Client: Which surface of the target does this nanobody cover?

Consultant: The target is immunity protein 27 of a polymorphic toxin system, from Pseudomonadota. The nanobody covers a patch of helix, strand and loop with several aromatic side chains. All structures and outcomes here are computed, and none is measured.

Client: These are the sequences, each numbered sequentially along its chain.

Target: MNRKPNIKEAVLIGNWIEKDGSVIQDSVCEQIQWLIDSYFKLIDVNGNNWSALYKNPDDGSYWELTYPKSHMHGGGPPTLQRISEDEAYNRYNVGSSQ

Starting nanobody: DVQLVESGGGLVNPGGSLRLSCAASGRSIAVRGMGWFRQAPGKEREFVVAIGPGGRTEDAVSLEGRFTISRDNAKNTVYLQINSLRPEDTAVYYCASLKFFAYWDYLSESNVKYWGQGTLVTVSS

Computed backbone of the complex, before any changes:
Amino acid sequence: MNRKPNIKEAVLIGNWIEKDGSVIQDSVCEQIQWLIDSYFKLIDVNGNNWSALYKNPDDGSYWELTYPKSHMHGGGPPTLQRISEDEAYNRYNVGSSQ
Amino acid sequence: DVQLVESGGGLVNPGGSLRLSCAASGRSIAVRGMGWFRQAPGKEREFVVAIGPGGRTEDAVSLEGRFTISRDNAKNTVYLQINSLRPEDTAVYYCASLKFFAYWDYLSESNVKYWGQGTLVTVSS
């Protein structure tokens, strides 16, 4: 939950799960929530695509928040994916300060 | 911590319209599920409308499409447009920041991560 990605993790894929007749977020969704709320630094947002770029303050790596299953009810679960510096520069204003 | 501040409530005549605002601070709303709930006197707080990833919106079926959510990412603000106001719409309206949420058919208070303080809408009878 409050867990940083290790060196091997390049993608965190949230999913919906069923619990007691309800559909809820899984533990990866909770980890993503913590990372974007409390640990990673927000660099830029693409509100039209419902995506955002974050930076890991420990190693400087870039991570993109997306909702690849946005066709699902509630807009689907999130994914937080490490992307290259080149891809970050291509998709976002990396010089933005938030 | 996220702070949500609603404004725009007041007294309105039946059949009128009102736009409520919810200014957020501390976090960007651009990639967060956001919603509106309301609590009429003597009733439980109930879901009104939400917006989420892909720009998808869901509203309470009983409200007959009279309530529309929108957002302005540059102002970090969410709006609720209320049309064709009726006396039964009298309530305190709450802005809400949602958890990553699996199923909108069961939007309830348990799906809310942060609440605003609320703004009162009174529709004269």

Trial 1 makes F101→Y and A102→S in CDR3. F101 grazes the target's W16, H73 and G74, while A102 rests on its W16, V23 and I24. What happens?

Consultant: Predicted binding is essentially unchanged, so the starting design stays. Y101 packs against W16 and G74 and forms a backbone hydrogen bond to W16, but polar S102 keeps only V23. A gain and a loss may cancel.

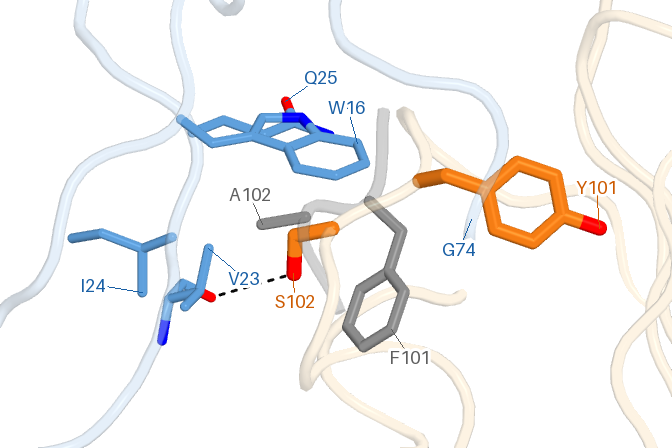
F101→Y and A102→S near W16, V23 and G74, with old side chains gray, new ones orange and target residues blue. The close-ups each come from a single predicted structure, whose polar contacts are dashed; the text goes by what most predictions agree on, which may be fewer bonds.

Client: Trial 2 pairs G52→M in CDR2 with A102→P. G52 only brushes the target's W50, and A102 sits as before.

Consultant: Predicted binding is improved, and both mutations carry forward. M52 reaches the target's G74, P102 keeps the alanine's partners, and the binder's I51 now meets W50. Methionine may fill space while proline stiffens CDR3, though their shares cannot be separated.

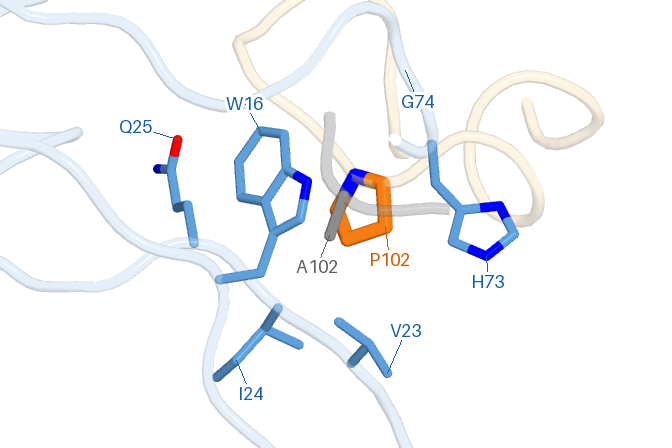
A102→P beside the target's W16, V23 and I24.

Client: Trial 3 tries F100→Y and Y103→R. F100 nestles among the target's W16, I32, Q33, I36, Y67 and P78; Y103 skims H73 and G74.

Consultant: This scores far below the best design so far. Y100 retains only Q33, I36 and Y67, R103 lies loosely by the target's S22 and V23, and the binder's P102 loses W16 and V23. The added hydroxyl may fit this largely nonpolar pocket poorly and displace the loop.

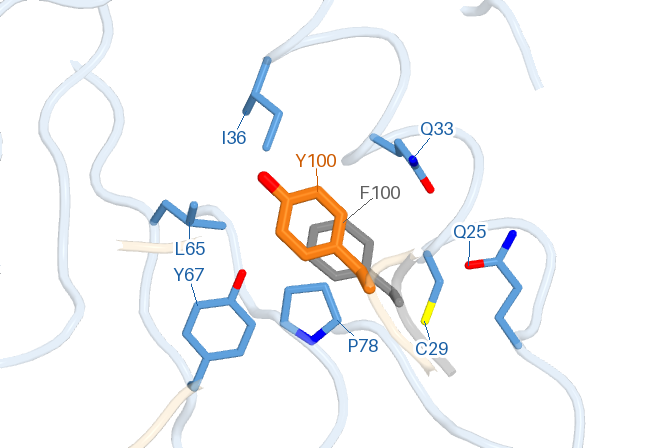
F100→Y with the target's Q33, I36, Y67 and P78.

Client: Trial 4 combines F100→Y, in that same pocket, with W104→F. W104 lies against the target's H73.

Consultant: Predicted affinity is again much lower. Y100 loses W16 and I32, and F104 shifts to the target's V23. Tyrosine is common to both trials, which casts suspicion on it without isolating it.

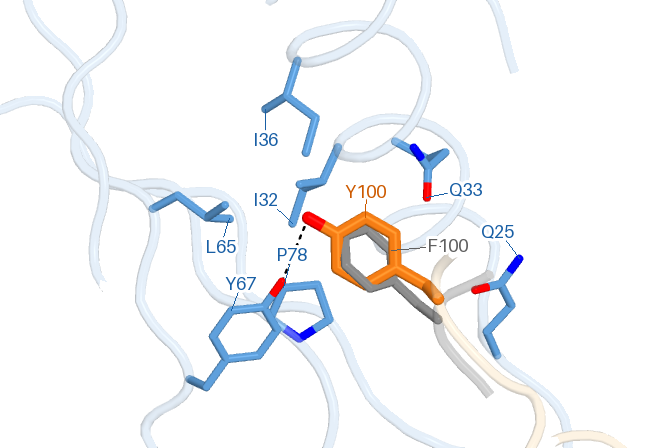
F100→Y among the target's I32, Q33, I36 and Y67.

Client: What about trial 5, R32→G in CDR1 and G54→K in CDR2? R32 leans on the target's I36 and forms a salt bridge with D37. G54 is just within reach of W50 and S70.

Consultant: The pair is predicted to be very harmful. No reliable bound arrangement emerges, so there are no new contacts to read. Glycine cannot make the salt bridge, and lysine might crowd the loop, but both explanations are conjecture.

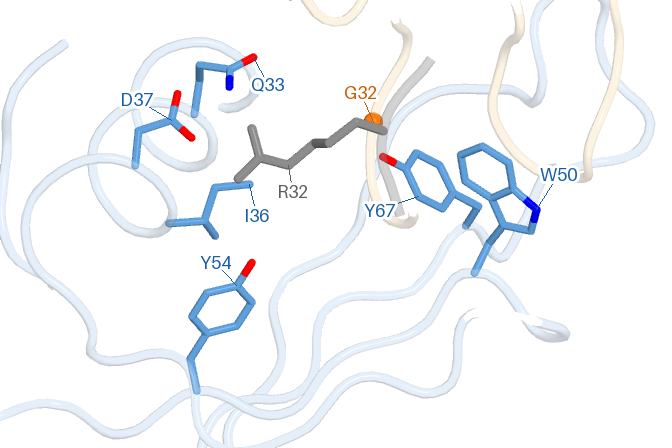
R32→G near the target's I36 and D37.

Client: Trial 6 makes R32→I and Y103→L, replacing the partner of the target's I36 and D37 and a light contact with H73 and G74.

Consultant: It is predicted to bind more weakly. I32 on the binder merely grazes the target's W50. L103 packs against W16, V23 and H73, but the binder's F100 and P102 lose W16. The new nonpolar contacts apparently fail to repay those losses and the missing salt bridge.

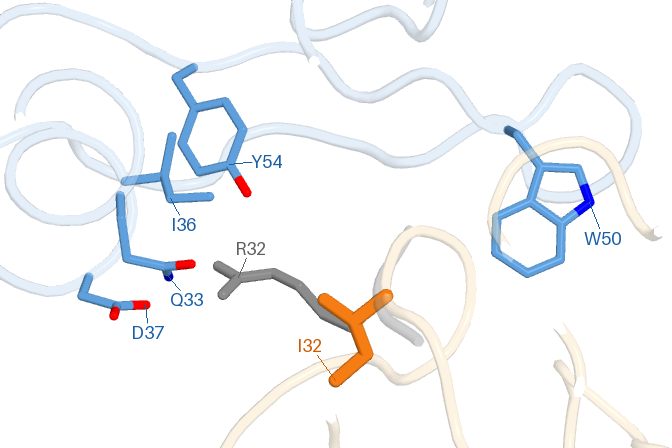
R32→I with the target's I36, D37 and W50.

Client: Trial 7 puts Y103→L with P53→S. P53, in CDR2, sits against the target's W50, Y67 and G75; Y103 is still lightly engaged.

Consultant: Predicted binding is sharply reduced. S53 keeps those neighbors and adds a hydrogen bond to the G75 backbone, while L103 meets H73. However, the binder's R27 loses its salt bridge to D37, and I51 leaves W50. Proline may hold a loop shape worth more than the new bond, although leucine could share the blame.

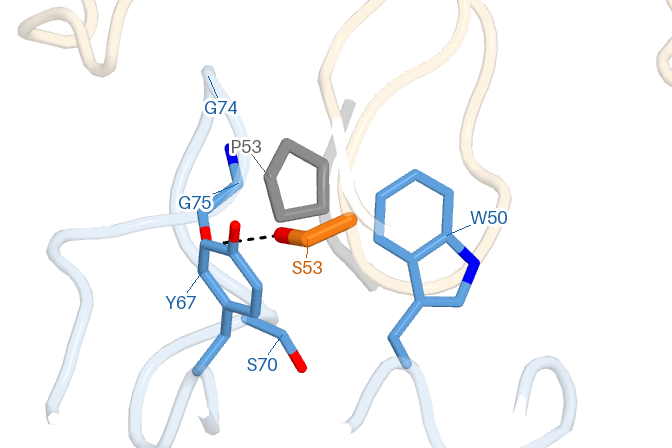
P53→S beside the target's W50, Y67 and G75.

Client: Trial 8 replaces the same proline by P53→T and adds F101→W. F101 has little contact with the target's W16 and G74.

Consultant: This scores below the best design so far. T53 packs against W50 and Y67 and also hydrogen-bonds to the G75 backbone, while W101 stays as loosely engaged as phenylalanine. Proline's rigid, nonpolar ring may simply suit this aromatic spot better.

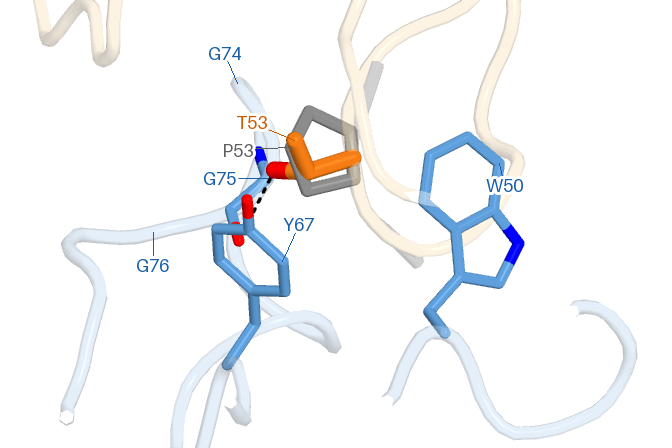
P53→T near the target's W50, Y67 and G75.

Client: Trial 9 makes F101→T and Y103→R. Both old rings skim the target, F101 at W16 and G74, Y103 at H73 and G74.

Consultant: Predicted affinity is higher, and both mutations are kept. T101 brushes W16, H73 and G74, and R103 only G74, so contacts do not explain the gain. Since R103 is tolerated here, F100→Y looks the likelier culprit in trial 3.

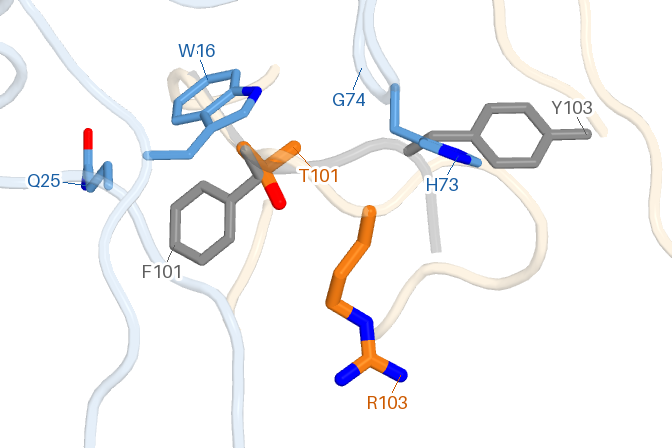
F101→T and Y103→R with the target's W16, H73 and G74.

Client: Trial 10 tries R27→K and F100→V. R27, in CDR1, packs against the target's D37 and hydrogen-bonds to its backbone. F100 now touches W16, C29, I32, Q33, Y67 and P78.

Consultant: Predicted binding is reduced. K27 preserves the arginine's contacts, but V100 reaches only W16, C29 and P78. Valine is probably too small for the pocket, and a new salt bridge from the binder's K113 to D37 does not compensate.

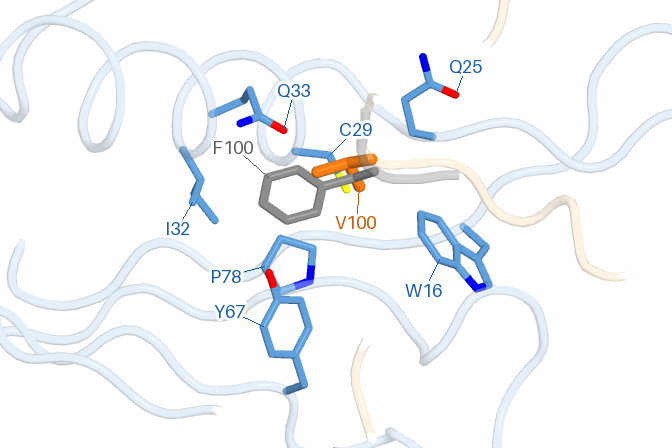
F100→V among the target's W16, C29, Y67 and P78.

Client: Trial 11 is R27→M with S28→A. R27 holds the target's D37 as before, and S28 grazes L42 and V45.

Consultant: The design is predicted to bind more tightly and becomes the best design so far. M27 has no lasting contact, and A28 remains peripheral. The binder's Y114 now hydrogen-bonds to D37, so removing arginine may let a different partner reach that aspartate.

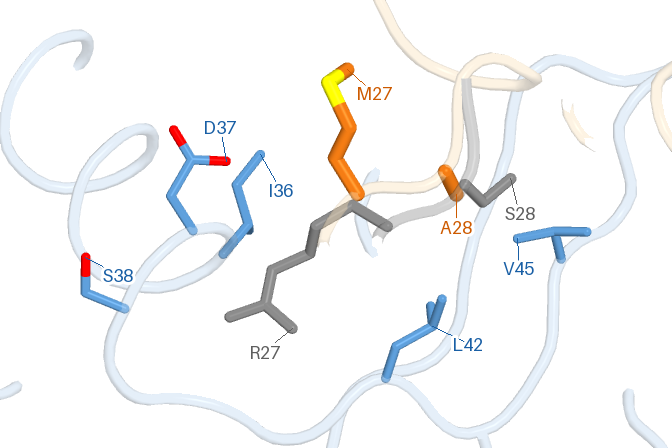
R27→M and S28→A near the target's D37, L42 and V45.

Client: Trial 12 makes V31→Y and R32→N. V31 packs against the target's W50, S51, A52 and L65, with a backbone hydrogen bond to Y67. R32 engages I36 and D37.

Consultant: It scores far below the best design so far. Y31 extends to the target's L42, V45 and Y54, hydrogen-bonding to the last. Yet N32 only brushes W50, and the binder's Y114 also loses D37. Losing both links to the aspartate may outweigh the extra packing, or tyrosine may be too bulky.

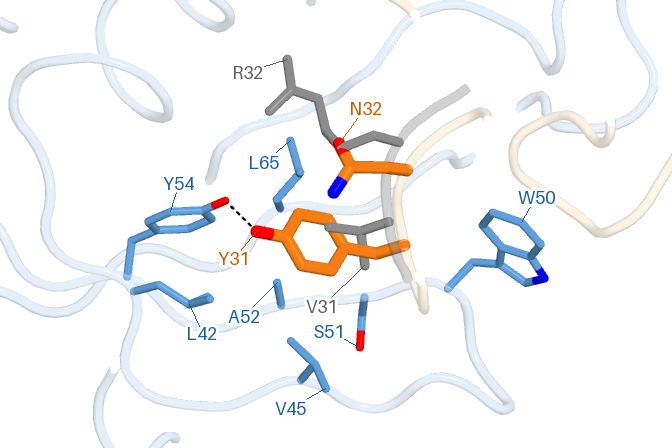
V31→Y and R32→N with the target's W50, A52, Y54 and L65.

Client: Trial 13 restores starting residues with M52→G and P102→A. M52 rests on the target's G74, and P102 on W16, V23 and I24.

Consultant: The reversal is predicted to be harmful. G52 hardly reaches W50, and A102 only skims W16, V23 and G74. The binder's I51 loses W50 and F100 loses W16, suggesting that the methionine and proline, as a pair, help seat their neighbors.

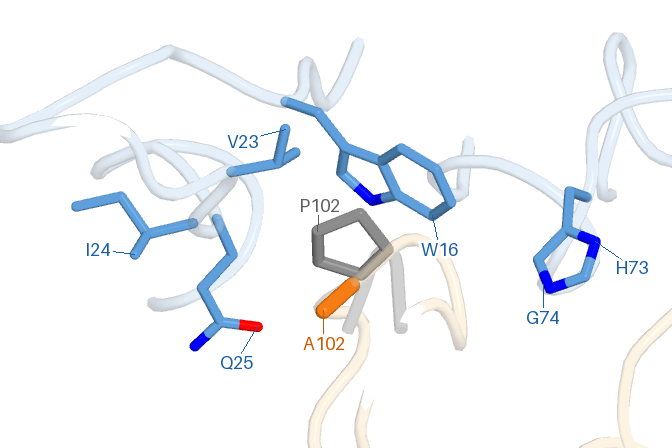
P102→A beside the target's W16, V23 and I24.

Client: Trial 14 combines M27→R and W104→F. M27 has no persistent partner, and W104 lies on the target's H73.

Consultant: Predicted binding is about unchanged, and neither mutation is kept. R27 now forms a salt bridge with the target's D44, hydrogen-bonds to the I43 backbone and packs against V45, while the binder's Y114 loses its bond to D37. These changes may offset each other. F104 keeps H73, so the smaller ring seems acceptable, which further implicates Y100 in trial 4.

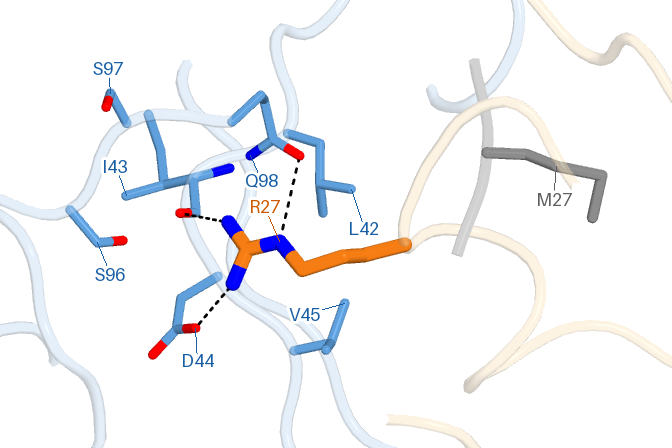
M27→R near the target's I43, D44 and V45, with the old binder laid onto the new pose.

Client: Trial 15 makes P53→R and R56→K. P53 sits against the target's W50, Y67 and G75, and R56 grazes H71.

Consultant: Predicted affinity is much lower. R53 keeps W50 and Y67 but loses G75, K56 finds no stable partner, and the binder's I51 leaves W50. As with serine and threonine, giving up proline may loosen CDR2.

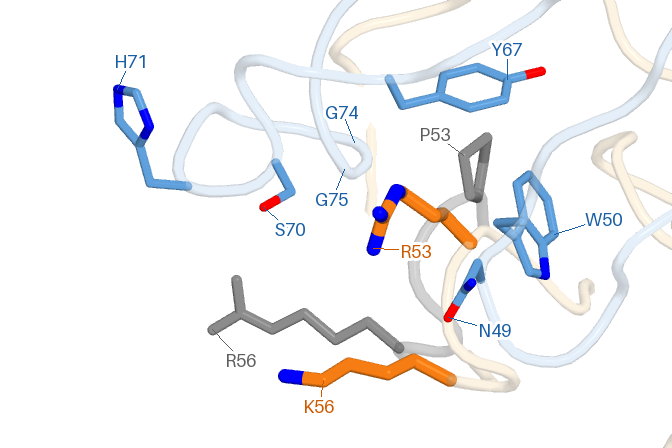
P53→R and R56→K with the target's W50, Y67, H71 and G75.

Client: Trial 16 tries A30→H and P102→H. A30 lightly touches the target's V45, G47 and W50, while P102 packs against W16, V23 and I24.

Consultant: Predicted binding is greatly reduced, and the complex cannot be modelled with confidence. Histidine could be too large or polar at either position; the prediction cannot say which.

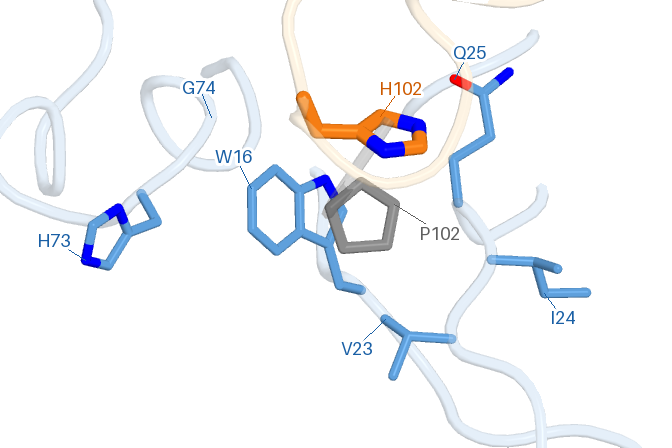
P102→H near the target's W16, V23 and I24.

Client: Trial 17 makes R32→K and K99→R. R32 engages the target's I36 and D37, and K99 brushes Q25 and Q33.

Consultant: It is predicted to bind more weakly. K32 keeps both the packing and the salt bridge, R99 just reaches Q33, and the binder's I51 loses W50. The contacts explain little, though arginine's broader charged group may suit position 32 better.

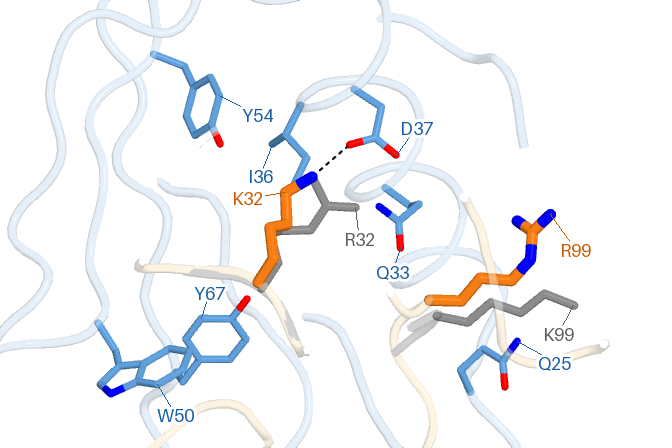
R32→K and K99→R with the target's Q33, I36 and D37.

Client: Which design is best overall?

Consultant: The one from trial 11, which scores far above the start and has a confidently predicted interface. It carries R27→M, S28→A, G52→M, F101→T, A102→P and Y103→R.

Final nanobody: DVQLVESGGGLVNPGGSLRLSCAASGMAIAVRGMGWFRQAPGKEREFVVAIMPGGRTEDAVSLEGRFTISRDNAKNTVYLQINSLRPEDTAVYYCASLKFTPRWDYLSESNVKYWGQGTLVTVSS

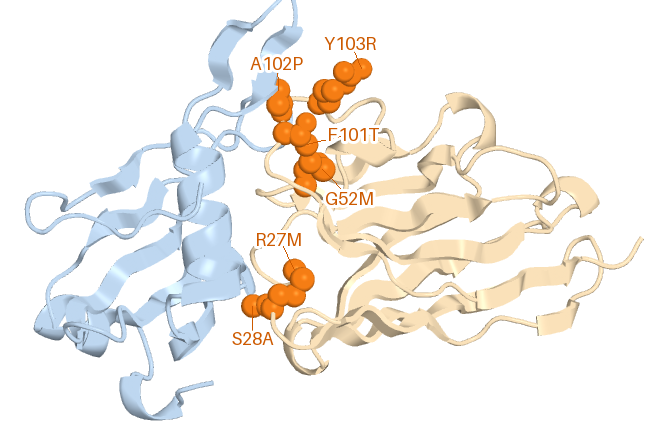
The final complex, with the target pale blue, the binder pale orange and side chains that differ from the start as orange spheres.

Client: So what does this target want from a binder?

Consultant: The predictions favor phenylalanine at binder position 100, in the pocket lined by the target's W16, C29, I32, Q33, Y67 and P78. They favor arginine at 32, with Y114, to engage the target's D37. On the binder, V31, I51, P53 and framework R71 gather around the target's W50, while M52 covers G74, P102 covers W16, V23 and I24, and an aromatic ring at 104 meets H73. Positions 27, 101 and 103 need no close contact.

Because mutations come in pairs, individual credit stays uncertain. Still, the predictions argue against tyrosine or valine at 100, replacing R32 or P53, and histidines at 30 and 102 together. They also discourage adding hydrogen bonds or bulk at the cost of the existing packing and the D37 salt bridge.